Student: The target is a bacterial lipocalin-like domain-containing protein: MDPLLQHWIHSHEEDTDTEMVFRPASFNFPPARGRKGFELSPDGALIDYGIGPADRRQQTSGKWKRTGDDLTLDAGARRVLKIVSVSNDRLVAKK

The starting nanobody is: QVQLQESGGGLVQAGGSLRLSCAASGNNFSDNPYGWYRQAPGKEREFVAAIGLLGNINYADSVKGRFTISRDNAKNTVYLQMNSLKPEDTAVYYCASDLGEYWGQGTQVTVSS

Backbone model:
């Protein structure tokens, strides 16, 4: 199974100046409020988990695809994450 | 805001089964991922299971093959089916939304030998 097909949560504590780290929903995150993330399915469906008005969690449906190392996430606003590495428990991307 | 209420806990013998329910009220149930966590006396709260909006499911290694998380969007309810229970599963079980942003009050599960 493609390790990308998960619910990924931004583990901002693990970020560097140039890289973002994501962990699966099973990761024991430190206590925190409203983490951002995204969920990918095999049929190309995407849920983007963001923070909306009044500091409320907000999700947006969209589409995703991978071309080489480029992970395209299109949920209203389109962004491309350049994948550095992906495993069952860790996704690292450059901006 | 989401309000969460767990139910279905109790005393059960080892090898038995129990089904926990988490009723969600307030803002859109179907817009949130949900999970179950547990805390035994004197121990840190630990992850048990999570379910996303697209059906992605994660389990802690200690419960894989024995527990099943599910959700029913029509009933605004998340379930945890717990089979082959062990005394080590004794804990207060918490339903959580948004990866732990909103928590229920918890329901006690006690597994006797």
């Amino acid at each position: 199974m493609d390790p990308l097909l998960q619910h990924w949560i931004h583990s901002h504590e693990e970020d560097t100046d140039t890289e973002m780290v994501f962990r699966p929903a099973s990761f024991n995150f430190p206590p925190a409020r409203g983490r951002k993330g995204f969920e990918l399915s095999p049929d190309g469906a995407l849920i983007d988990y963001g923070i909306g008005p009044a500091d409320r969690r907000q999700q947006t449906s969209g589409k995703w695809k991978r071309t080489g190392d480029d992970l395209t996430l299109d949920a209203g606003a389109r962004r491309v994450l350049k994948i550095v590495s992906v495993s069952n428990d860790r996704l690292v991307a450059k901006k | 805001q989401v309000q969460l209420q767990e139910s279905g806990g109790g005393l059960v013998q080892a090898g038995g089964s129990l089904r926990l329910s988490c009723a969600a009220s307030g803002n859109n149930f179907s817009d949130n991922p949900y999970g179950w966590y547990r805390q035994a006396p004197g121990k840190e709260r630990e992850f048990v299971a999570a379910i996303g909006l697209l059906g992605n499911i994660n389990y802690a290694d200690s419960v894989k093959g024995r527990f099943t998380i599910s959700r029913d969007n029509a009933k605004n309810t998340v379930y945890l089916q717990m089979n082959s229970l062990k005394p080590e599963d004794t804990a207060v079980y918490y339903c959580a939304s948004d990866l732990g942003e909103y928590w229920g009050q918890g329901t006690q599960v006690t597994v006797s030998s």

Tutor: Every structure and binding outcome here is a computer prediction, not a measurement.

Student: Numbering each chain sequentially, how do you rate L53Y+E101D?

Tutor: Very harmful to predicted binding. In CDR2, binder Leu53 packs against target Ile47, Tyr49 and Gln59, while CDR3's Glu101 only grazes target Gly34. The variant has no reliable pose. Tyrosine may be too bulky, but the blame cannot be divided between the edits.

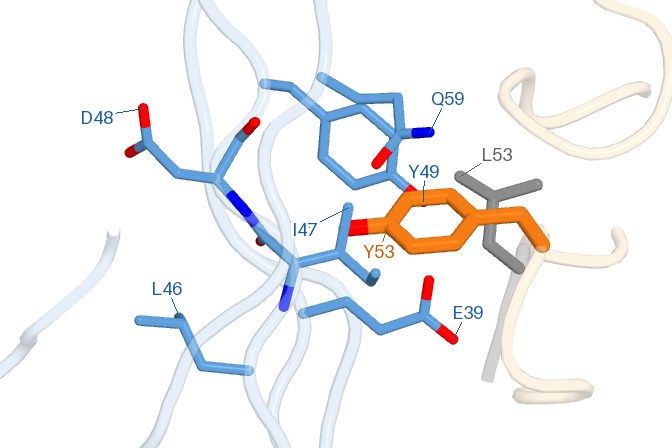
L53Y on the earlier pose, near target Ile47, Tyr49 and Gln59, with the old side chain gray, the new orange and the target blue. Only one of the repeated predictions is pictured each time, with dashes for its possible hydrogen bonds; the text counts only contacts that most of the models share.

Student: Is P33E an upgrade over the incumbent, our best design so far?

Tutor: No, a large predicted downgrade. Pro33 in CDR1 rests against target His7 and Tyr49, and glutamate leaves the docking uncertain. That aromatic patch probably suits a compact nonpolar residue better than a charge.

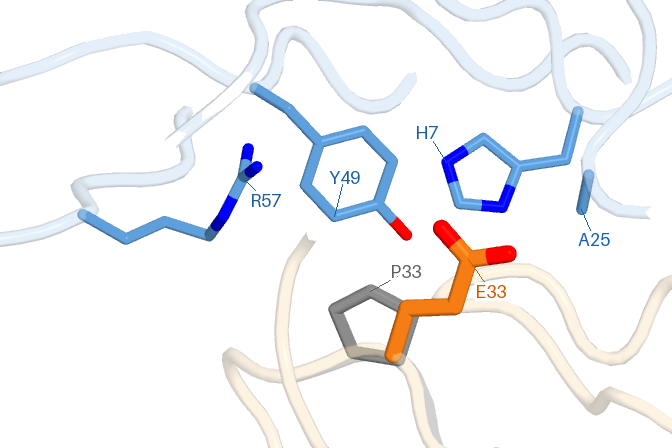
P33E on the earlier pose, by target His7 and Tyr49.

Student: What does D98G do to complex formation?

Tutor: It is predicted to be strongly disfavoured. CDR3's Asp98 packs against target Arg57 and forms a salt bridge with it. Glycine removes that side chain, and no dependable pose remains.

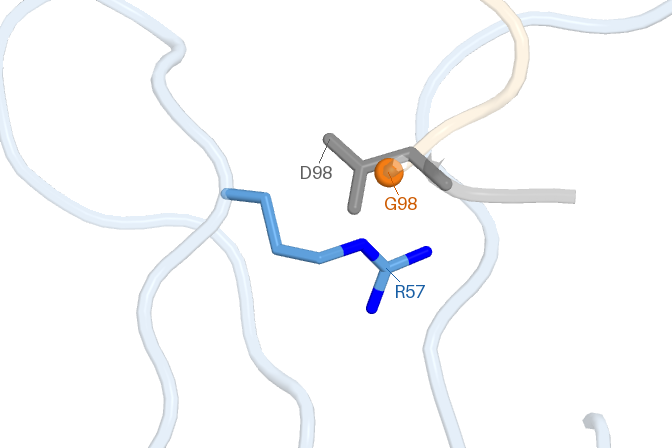
D98G on the earlier pose, by target Arg57.

Student: Briefly, G55V and binding?

Tutor: Impairs it, in the model. The backbone of binder Gly55 hydrogen-bonds to target Glu39, whereas the valine variant cannot be placed with confidence. Branched valine may resist the CDR2 turn that glycine allows.

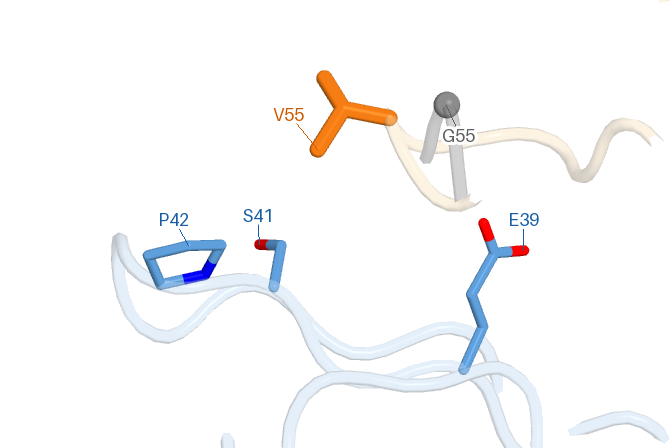
G55V near target Glu39, Ser41 and Pro42.

Student: The consequence of L99I+G100A?

Tutor: None, as predicted. In CDR3, Leu99 touches target Ile9, and isoleucine adds target His7; position 100 makes no stable contact either way. Binder Glu101 gains a salt bridge to target Arg57, and framework Phe47 a backbone hydrogen bond to target Asn28. However, binder Gly55 loses its bond to Glu39, and binder Leu54 its contact with target Leu40. The changes seem to cancel, and the incumbent stays.

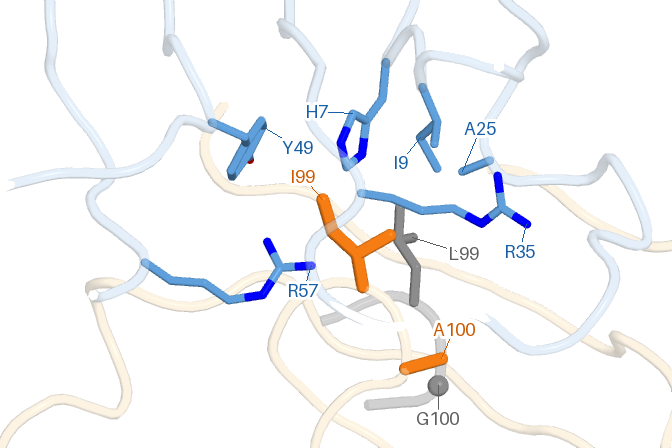
L99I+G100A near target His7, Ile9 and Arg57.

Student: Does N56D tighten or loosen the modelled complex?

Tutor: It loosens it greatly. CDR2's Asn56 touches target Gln6 and hydrogen-bonds to target Glu39 and the Leu40 backbone. Aspartate yields no trustworthy pose, plausibly because it replaces a hydrogen-bond donor with a negative charge beside a glutamate.

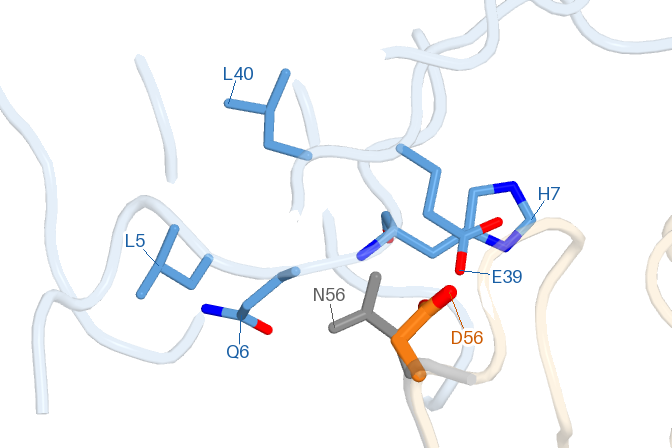
N56D on the earlier pose, by target Gln6, Glu39 and Leu40.

Student: How would you rate G52Y?

Tutor: Most likely very harmful to modelled binding. Gly52 in CDR2 just brushes target Glu39, and with tyrosine the pose becomes unreliable. There may be no room for a ring.

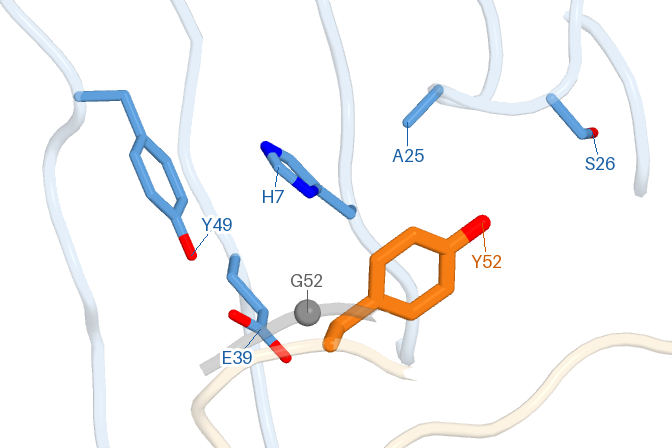
G52Y near target His7, Glu39 and Tyr49.

Student: Is D98S an upgrade?

Tutor: No, a predicted downgrade, though milder than glycine's. Serine cannot keep the salt bridge to target Arg57, and the docking is again doubtful. This incumbent appears to rely on that charge pair.

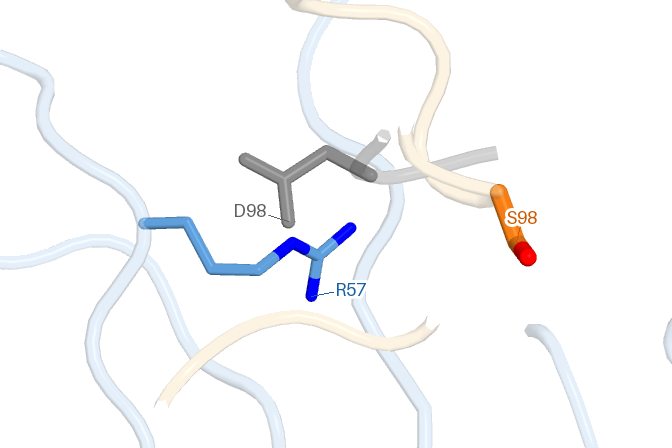
D98S on the earlier pose, by target Arg57.

Student: What do you predict for N32Q?

Tutor: Complex formation should be about unaffected. Neither amide holds a lasting target contact from this CDR1 position, so the extra length probably matters little. The starting design remains the incumbent.

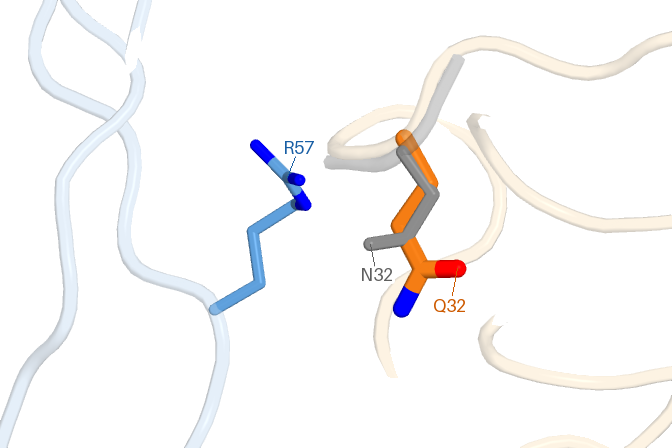
N32Q near target Arg57.

Student: In brief, N56S?

Tutor: It improves predicted binding and becomes the incumbent. Ser56 keeps the contact with target Gln6 and both backbone and side-chain hydrogen bonds to target Glu39. The bond to target Leu40 goes, as does the packing of binder Leu54 on Leu40 and binder Asn58 on target Ser26. Those losses don't explain a gain, though a small neutral donor may fit Glu39 more comfortably.

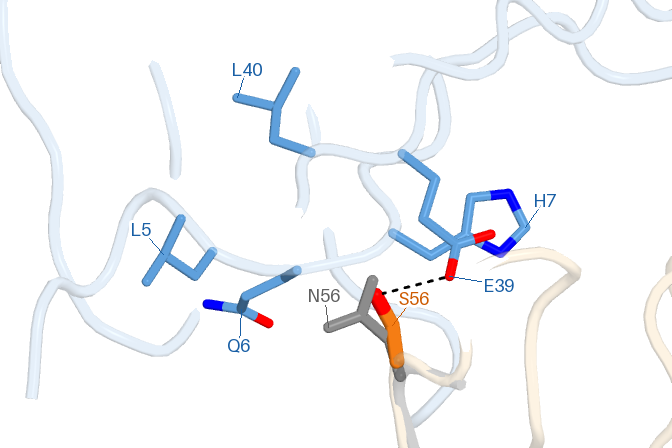
N56S near target Gln6, Glu39 and Leu40.

Student: A verdict on P33A?

Tutor: Decline, and a steep one in the prediction. Proline's packing against target His7 and Tyr49 gives way to an uncertain pose. This incumbent may need the ring's surface or rigidity.

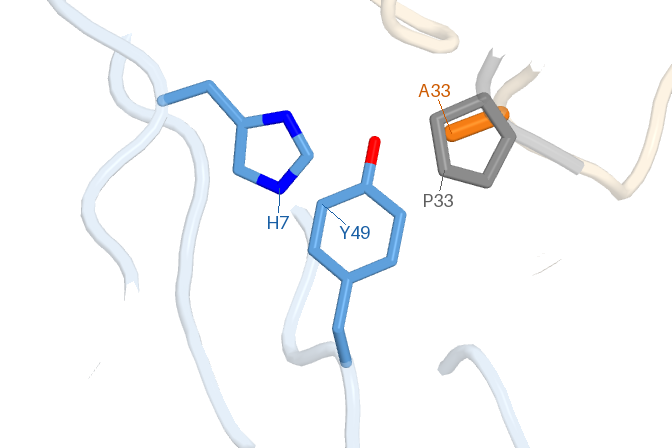
P33A near target His7 and Tyr49.

Student: With Ser56 in place, does D98G tighten or loosen the complex?

Tutor: It loosens the modelled complex sharply. The salt bridge to target Arg57 is again removed, with no credible pose left. Ser56 apparently cannot compensate.

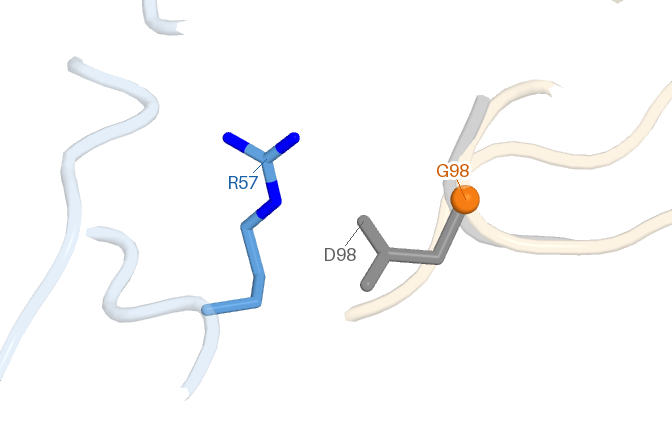
D98G on the earlier pose, by target Arg57.

Student: Your rating for L99G?

Tutor: Very harmful, by prediction. Leucine packs against target Ile9, while glycine holds no stable contact. Since the step with isoleucine was neutral, hydrophobic bulk here seems more important than leucine's exact shape.

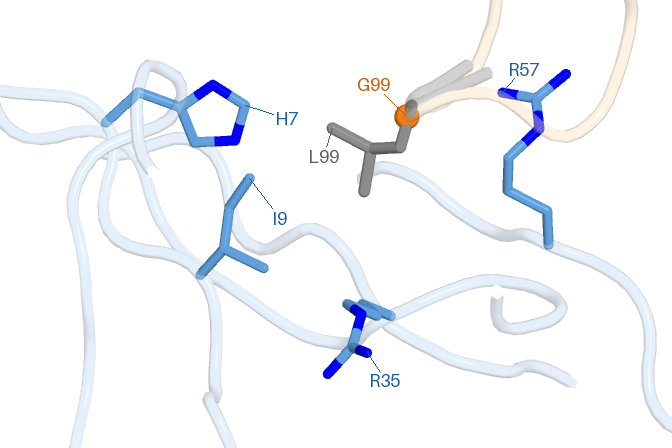
L99G near target His7 and Ile9.

Student: Is D98G+L99Y an upgrade over the incumbent?

Tutor: Yes, a predicted upgrade, and both edits are kept. Where leucine reached only target Ile9, Tyr99 hydrogen-bonds to His7 and packs against His7, Ile9, Arg35, Lys36, Gly37 and Tyr49. Gly98 trades the salt bridge for a backbone hydrogen bond to target Arg57, which now pairs with binder Glu101. Binder Ser56 loses touch with target Gln6.

D98G alone fails on this same background, so tyrosine makes the difference, probably by filling a broad site with its ring. Whether glycine helps is unknown without L99Y alone.

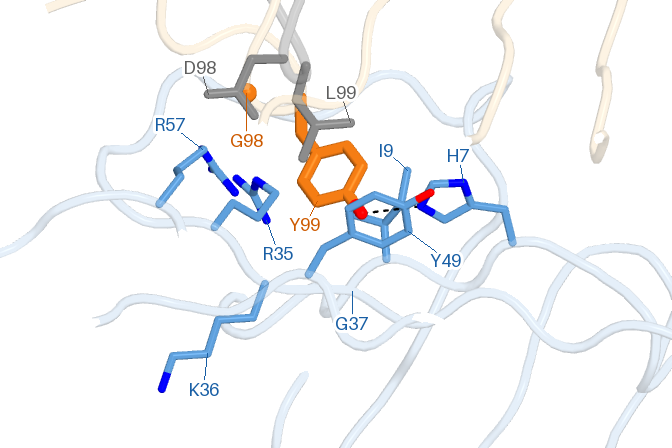
D98G+L99Y near target His7, Ile9, Arg35, Tyr49 and Arg57.

Student: How does P33M+L54K affect complex formation?

Tutor: It is predicted to be heavily disfavoured. Binder Pro33 now packs only against target Tyr49. CDR2's Leu54 lies against target Glu39, Ser41, Ala45, Leu46 and Ile47, and bonds to Glu39 through its backbone. The variant has no convincing pose. Methionine could crowd Tyr49, or lysine could suit the partly hydrophobic patch poorly; this step cannot separate them.

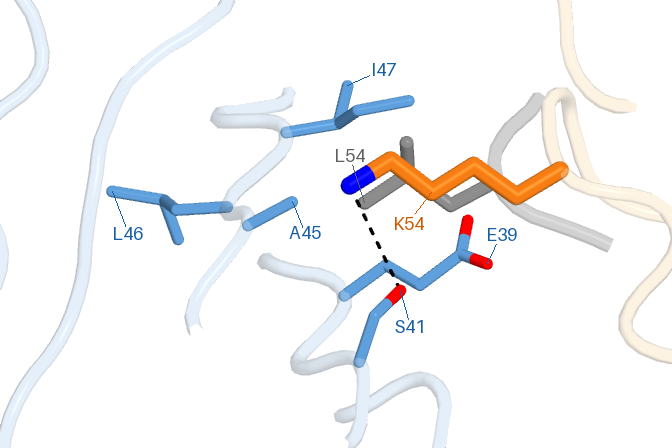
L54K near target Glu39, Ala45, Leu46 and Ile47.

Student: Briefly, N58Y?

Tutor: It badly impairs predicted binding. Asn58 in CDR2 only skims target Gln6, Pro24 and Ala25, and tyrosine leaves the placement unresolved. As at position 52, light contact may not mean spare room.

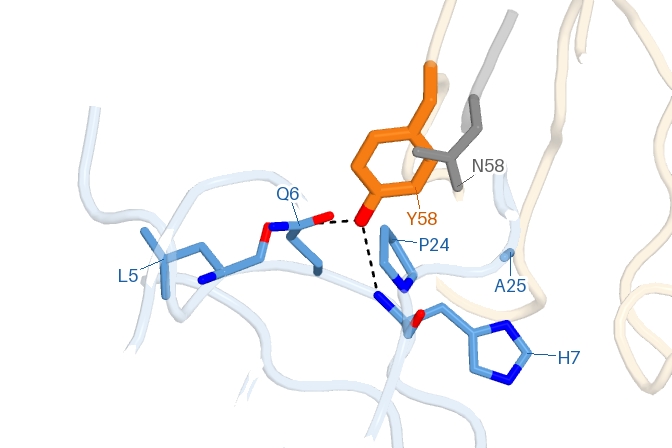
N58Y near target Gln6, Pro24 and Ala25.

Student: And Y99N?

Tutor: Decline, predicted to be large. Tyrosine's hydrogen bond to target His7 and its broad packing give way to an unreliable pose. Asparagine can hydrogen-bond too, but presumably lacks the reach and nonpolar surface.

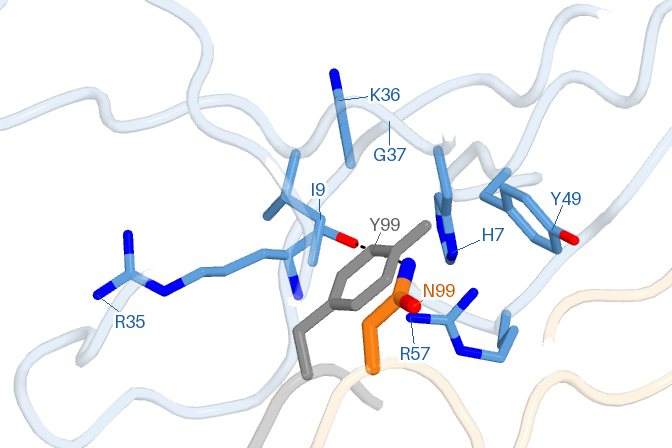
Y99N near target His7, Ile9, Arg35 and Tyr49.

Student: On this incumbent, does P33A tighten or loosen the complex?

Tutor: It tightens the modelled complex and is kept. Alanine preserves the packing against target Tyr49, and binder Asp31 gains a backbone hydrogen bond to target Gln59. The same edit fails before D98G+L99Y, when proline also touches target His7. With Tyr99 covering His7, the proline ring may be dispensable, freeing CDR1 to adjust.

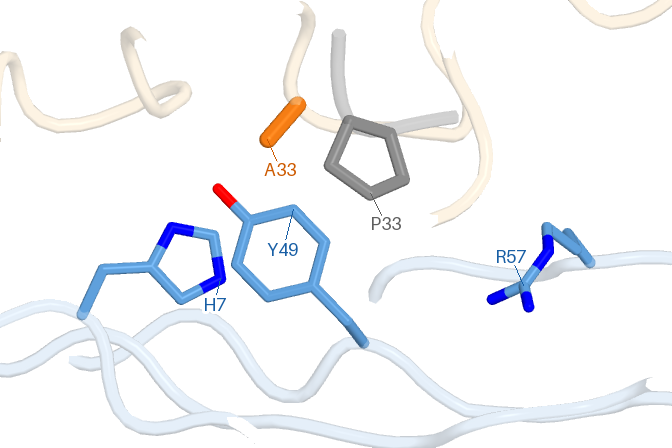
P33A near target His7 and Tyr49.

Student: Which design is best overall?

Tutor: The one carrying P33A+N56S+D98G+L99Y, with a confident interface and far better predicted binding than the start: QVQLQESGGGLVQAGGSLRLSCAASGNNFSDNAYGWYRQAPGKEREFVAAIGLLGSINYADSVKGRFTISRDNAKNTVYLQMNSLKPEDTAVYYCASGYGEYWGQGTQVTVSS

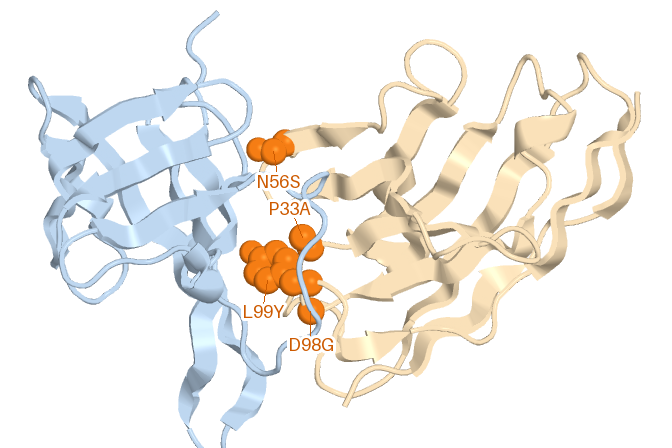
The final complex, with the target pale blue, the binder pale orange and the changed side chains as orange spheres.

Student: So what does this target want from a binder?

Tutor: The predictions favor two main anchors. In CDR2, residues 53 to 56 hydrogen-bond through their backbones to target Glu39, with leucines at 53 and 54 packing around target Ile47, glycine at 55 and a small neutral donor at 56. In CDR3, position 99 needs hydrophobic bulk, with tyrosine the best tried, spanning target His7, Ile9, Arg35 to Gly37 and Tyr49.

Target Arg57 favors an acidic partner, either Asp98 or Glu101. Binder Asp31 supports the interface at target Gln59, as does Phe47 at target Ala25 and Ser26. Position 33 suits a compact nonpolar residue against Tyr49.

The predictions argue against negative charge at 33 or 56, tyrosine at 52 or 58, valine at 55, and glycine or asparagine at 99. Context matters too: removing Asp98 or Pro33 is favored only in designs that carry Tyr99.